# Minibinder design against a bacterial DUF469 domain-containing protein

Target sequence: MSRHRSRRLRKKLHVDEFQEMGFEVTFRLNAGLSAEQMGVFWDAFIGDAIEANGLLYGGSTDGMACLRKRGSAEESHREAVRAWLAARPEVSEATVGPLIDVWYLER

Starting binder sequence: MKKSEKKLEEIEKEMKKNGIGYPRIIENDDEEDDINKLVMFYKYGDENFRKLLLKALDILEEMDEKYKNFVKRVKEKILKIQ

Nothing here was measured; all structures and outcomes are computed predictions.

## The binder's loop and helix 1

The first variant carried D30N, at a loop aspartate that lay against target R70 and formed a salt bridge with it. Binding-wise, the variant was predicted to be impaired, and the starting design stayed. N30 had no stable target contact, and although binder D33 took over the pairing with R70, binder D34 lost its salt bridge to target R68. The negative charge probably helped hold the loop against these arginines.

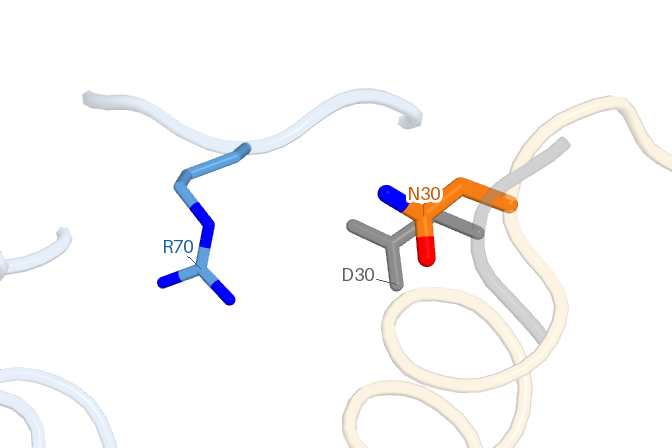
D30N beside target R70, with the old side chain in gray, the new one in orange and target residues in blue. Only one of the repeated predictions is pictured each time, with dashes for its possible hydrogen bonds; some don't hold up in repeat predictions, and the text doesn't count them.

K16S and I26K came together. In helix 1, K16 had formed a salt bridge with target D43, while I26 in the loop only grazed target R68. In silico, affinity improved over the starting design, and both substitutions were carried forward. S16 sat against target G39 and hydrogen-bonded to D43, whereas K26 found no lasting partner. Binder R24 and I25 gained contacts with target I46 and L56, respectively. A smaller residue at 16 may have let the loop settle closer, but neither substitution was tested alone.

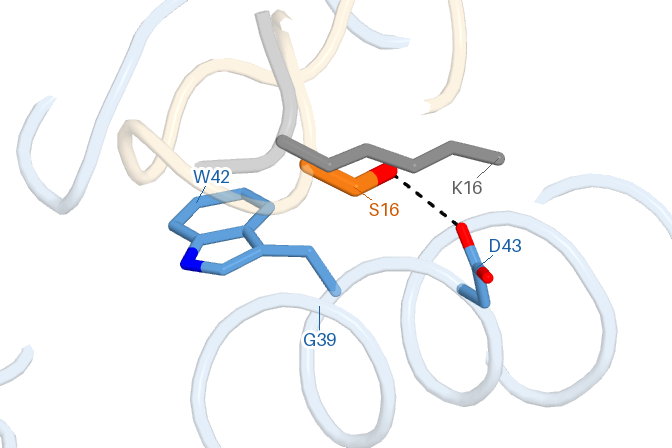
K16S with target G39, W42 and D43.

S16N replaced the new serine, which touched target G39 and D43. With this substitution, predicted binding held steady, and serine was retained. N16 rested on target G39 and W42, and binder R24 gained a salt bridge to D43. The site apparently had room for a somewhat larger neutral, polar residue.

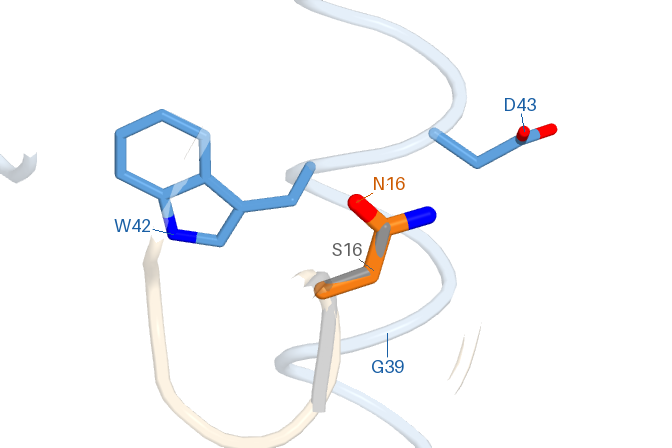
S16N with target G39, W42 and D43.

E27Q altered a loop residue whose backbone hydrogen-bonded to target R68. It did essentially nothing to modelled binding relative to the best design so far, and was not kept. Q27 made the same bond, which probably explains the result, since a main-chain contact needs no particular side-chain charge.

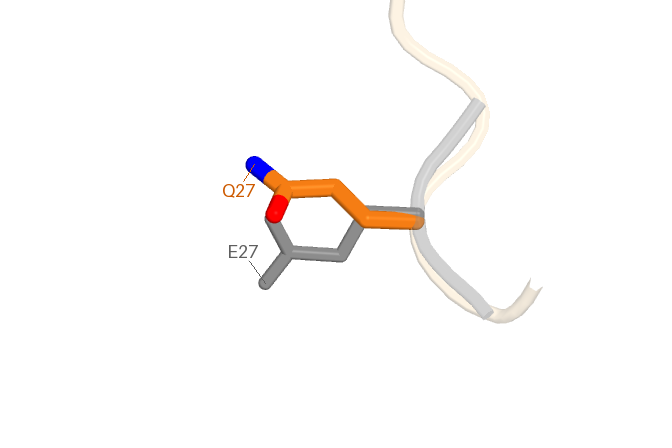
E27Q, with no target residue near enough to be drawn.

## Helices 1 and 2 and the loop between them

M40I changed a helix 2 methionine that rested on target V102 and W103. There was reason to expect weaker binding, so methionine stayed. I40 touched the same two residues, but binder K37 lost contact with target C66 and paired with target E20, while the salt bridge to target R70 passed from binder D30 to D33. The stiffer, β-branched isoleucine may have shifted the way the helix sat.

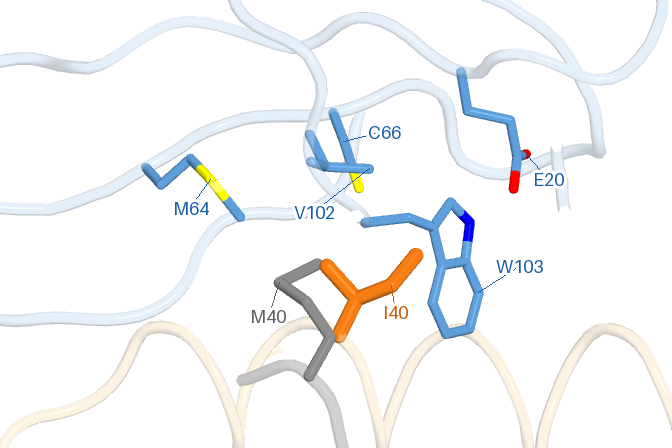
M40I with target E20, M64, C66, V102 and W103.

The next variant combined S16D, at the serine bonded to target D43, with N36S, at a helix 2 asparagine lying on target W103. Its predicted binding was impaired, and it was dropped. D16 touched target G39 and W42 but put a negative charge near D43. S36 still reached W103, and binder P23 moved from target L56 to Y57. Repulsion between the aspartates was a plausible cause, though N36S could have contributed.

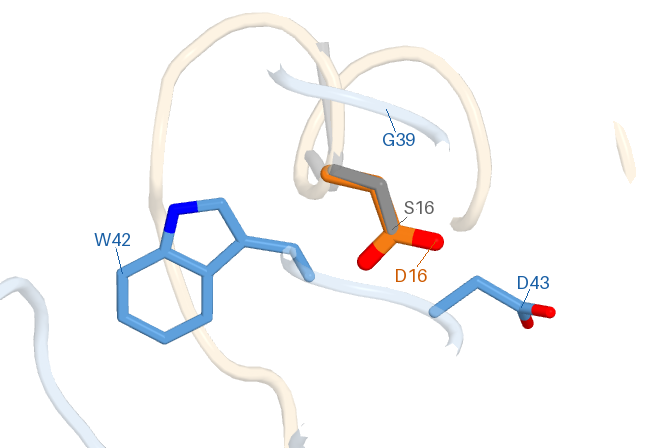
S16D, from the variant with N36S, beside target G39, W42 and D43.

Y44I removed a helix 2 tyrosine that touched target G63 and M64 and hydrogen-bonded to the G63 backbone. Computed affinity was on par with the best design so far, which kept its tyrosine. I44 contacted only M64, suggesting that nonpolar contact there was enough and the hydrogen bond was dispensable.

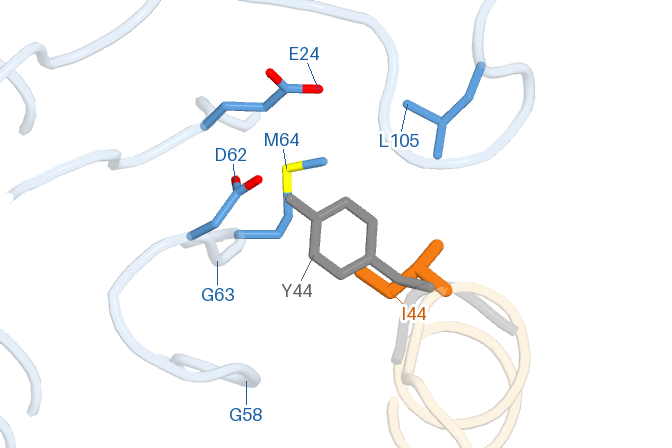
Y44I with target E24, G58, D62, G63, M64 and L105.

P23V and Y44N changed a loop proline resting on target L56 and the same tyrosine over target G63 and M64. With this pair, modelled binding weakened, and neither was kept. V23 made a backbone hydrogen bond with target Y57, and N44 bonded to target R107, but the M64 contact disappeared and binder I25 also left L56. The new polar bonds seemingly did not repay the lost packing, though the two substitutions' shares are unknown.

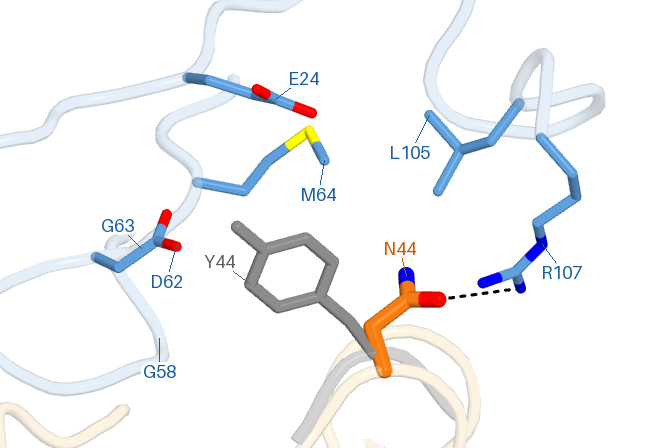
Y44N with target E24, G58, D62, G63, M64, L105 and R107.

K17E reversed the charge of a helix 1 lysine that formed a salt bridge with target E36. Binding was expected to be neither stronger nor weaker, and lysine remained. E17 lay against target A35 instead. The salt bridge was probably worth little, as is common where water competes for charged groups.

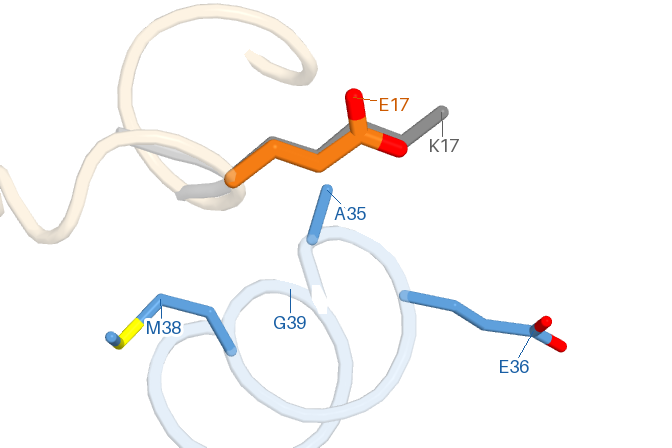
K17E with target A35, E36, M38 and G39.

S16D was then paired with N36K, again replacing the serine by target D43 and the asparagine on target W103. Binding-wise, the variant was impaired in the prediction and was set aside. K36 kept the W103 contact and hydrogen-bonded to target H14, while D16 again sat near D43. Binder R24 switched from target E51 to D43, and binder I25 lost target L56. Two similar outcomes with different residues at 36 pointed toward the aspartate, without isolating it.

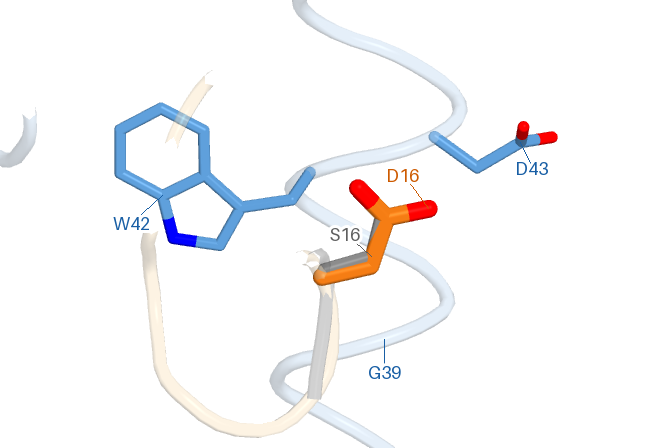
S16D, from the variant with N36K, beside target G39, W42 and D43.

S16Y and N36I put more hydrophobic residues at those same positions, facing target D43 and W103. In silico, affinity declined sharply relative to the best design so far, and both were discarded. Y16 spread over target W42, D43 and I46, and I36 touched target H14 and W103. However, binder P23 and I25 came off target L56, and binder K37 came off W103. The bulky ring may have propped the loop away, although N36I could also have disturbed its neighbor K37.

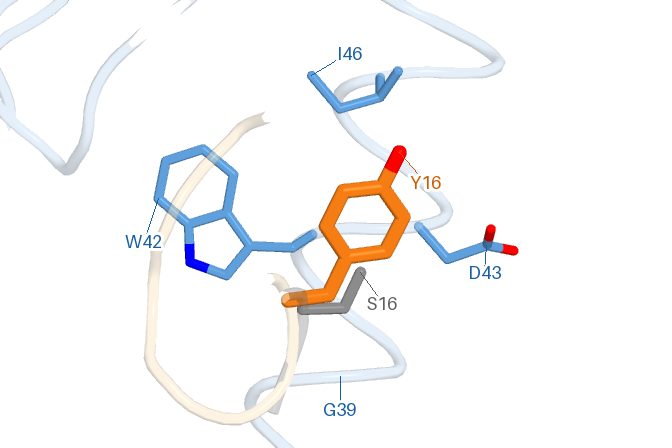
S16Y with target G39, W42, D43 and I46.

## Helix positions outside the contact surface

I11L changed a helix 1 residue that had no stable contact with the target. With I11L, predicted binding improved, and this became the best design so far. L11 made no such contact either. Elsewhere, binder D33 gained a hydrogen bond to the target R70 backbone and binder K37 a salt bridge to target E20, while binder R24 left target I46 and K37 left target L56. Leucine suits helices better than isoleucine does, so the benefit may have come through the binder's own fold.

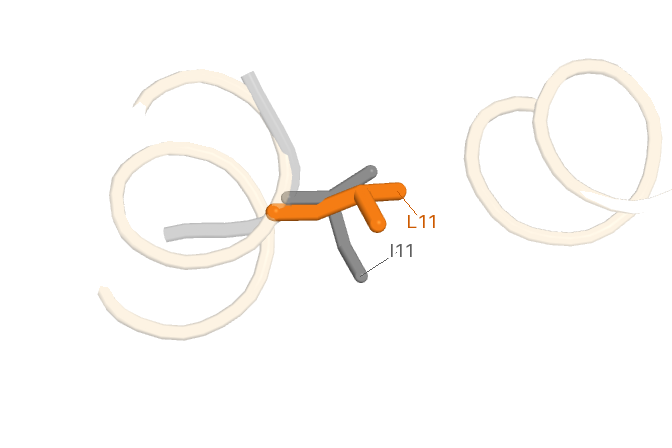
I11L, with no target residue near enough to be drawn.

E61A replaced a helix 3 glutamate that likewise had no lasting target contact. Its computed effect was to improve binding over the best design so far, and it was carried forward. No contacts changed, so they offer no explanation, although alanine's strong preference for helices might have played a part.

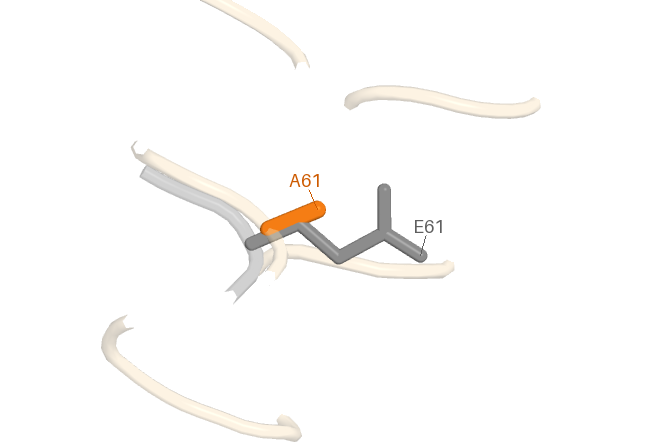
E61A, with no target residue near enough to be drawn.

## The face of the target's strands

F49M replaced a helix 3 phenylalanine lying over target G58 and G59. There was reason to expect that it made binding weaker, and it was not adopted. M49 touched both glycines, while binder R24 lost its salt bridge to target E51 and regained contact with target I46. Glycines leave a strand's backbone exposed, and a flat ring probably covered it better than a flexible chain.

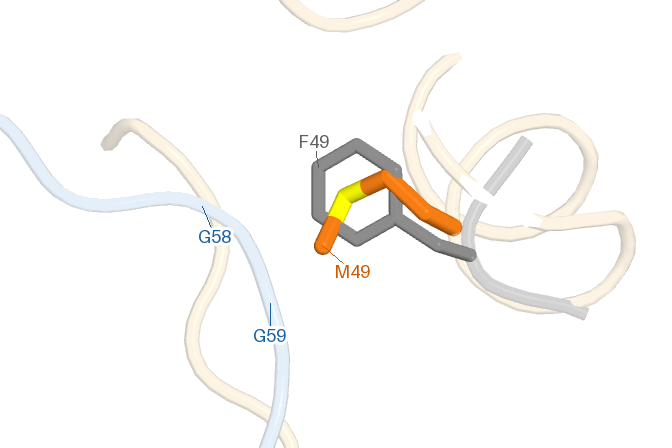
F49M with target G58 and G59.

F41M made the same exchange in helix 2, where the ring contacted target L56, Y57, G58, M64 and C66. Modelled binding was severely impaired, so phenylalanine stayed. M41 no longer reached M64 or C66, binder I25 lost target L56 and R68, and binder S16 lost target G39. The ring appeared to be a central anchor, spanning neighboring strands in a way the narrower methionine could not.

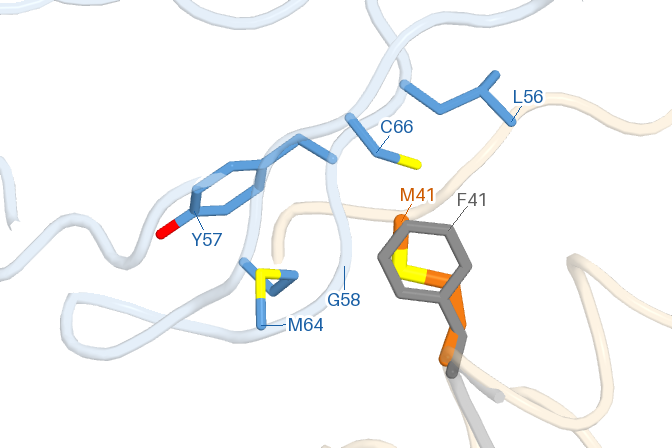
F41M with target L56, Y57, G58, M64 and C66.

## The binder's loop beside target S60 and R70

G19S added a side chain to a loop glycine whose backbone hydrogen-bonded to target S60. Computed affinity declined relative to the best design so far, and glycine was retained. S19 kept that bond and touched target W42, but binder S16 lost target G39 and D43, and binder K17 lost target A35. Even a small side chain seemed to push helix 1 away.

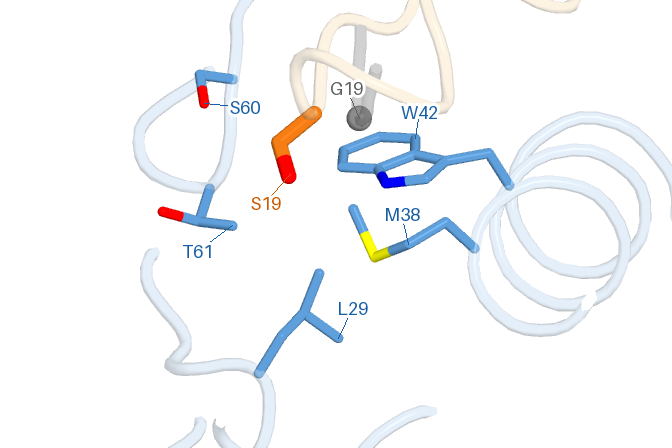
G19S with target L29, M38, W42, S60 and T61.

G19F placed an aromatic ring at the same glycine beside target S60. With G19F, predicted binding weakened greatly, and the variant was dropped. It could not be placed reliably on the target, so its contacts are unknown. Together with the serine result, this suggested too little room for a side chain, or a backbone turn that needed glycine.

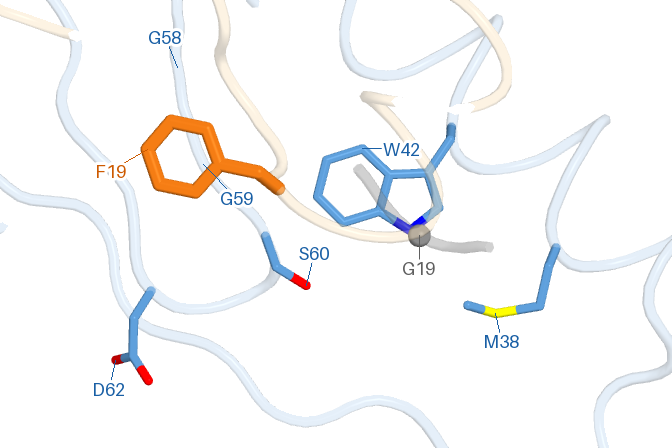
G19F laid onto the earlier design's pose, with target M38, W42, G58, G59, S60 and D62.

D30E lengthened the aspartate paired with target R70 while preserving its charge. Its modelled effect was to reduce binding, and aspartate stayed. E30 held no stable contact, binder D33 traded its hydrogen bond with the R70 backbone for a salt bridge, and binder K37 lost target W103. Taken with D30N, this implied that both charge and length mattered.

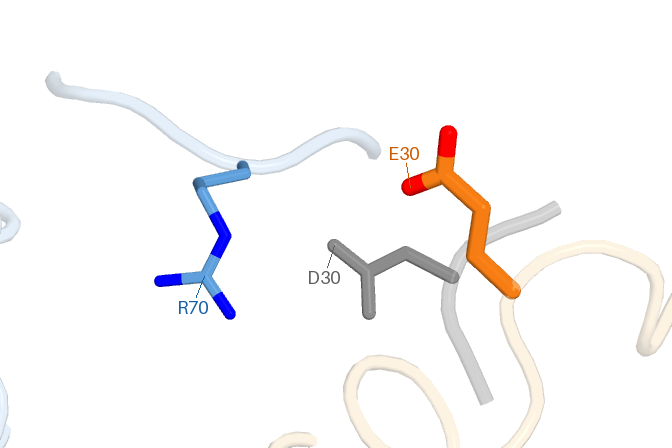
D30E beside target R70.

I20F was combined with D33S. In the loop, I20 only brushed target W42 and G59, while D33 in helix 2 lay against target R70, bonded to its backbone and sat near the like-charged target E20. Binding was expected to be much weaker, and neither substitution was kept. F20 touched target S60, and S33 stayed on R70 without the hydrogen bond. Binder K37 lost its salt bridge to E20 and bonded to the target R68 backbone. Crowding in the loop, a looser hold on R70, or both could have been responsible.

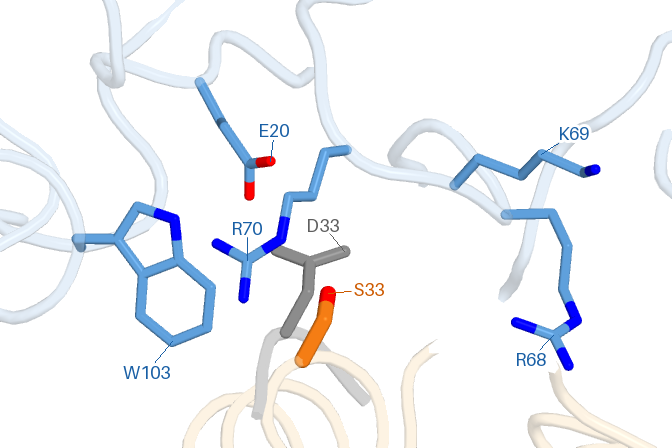
D33S with target E20, R68, K69, R70 and W103.

## The whole interface

The best design overall carried I11L, K16S, I26K and E61A. It was predicted to bind far better than the starting design, with a confidently modelled interface.

Final binder sequence: MKKSEKKLEELEKEMSKNGIGYPRIKENDDEEDDINKLVMFYKYGDENFRKLLLKALDILAEMDEKYKNFVKRVKEKILKIQ

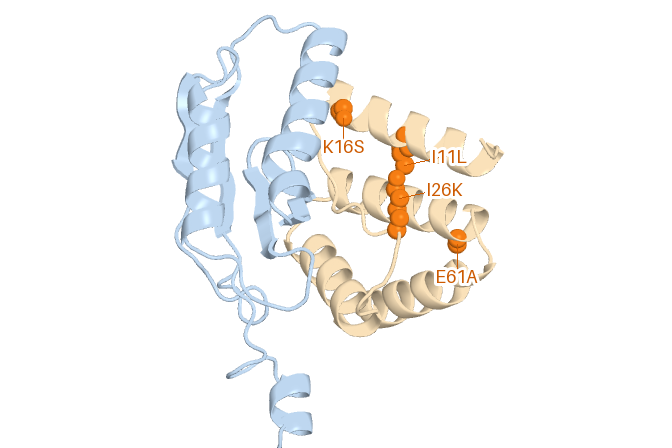
The final complex, with the target in pale blue, the binder in pale orange and side chains that differ from the start as orange spheres.

The predictions favored a binder that covered the target's strands with aromatic rings, above all F41 across target L56, Y57, G58, M64 and C66, supported by F49 over target G58 and G59. Methionine was a poorer fit at both, yet it was preferred to isoleucine at binder position 40, against target V102 and W103. Position 44 accepted tyrosine or isoleucine, each of which reached target M64.

Around this core, the predictions favored glycine at binder position 19, aspartate at 30 for target R70, and a small, neutral, polar residue at 16 beside target G39 and D43. Charge mattered little in the changes tried at 17 and 27, while leucine at 11 and alanine at 61 helped without stable target contacts.

The models argued against adding a side chain at 19, changing the charge or length of binder D30, or giving up the rings at 41 and 49. On the less certain evidence of paired substitutions, they also disfavored acidic or bulky residues at 16 alongside changes at 36, P23V with Y44N, and I20F with D33S.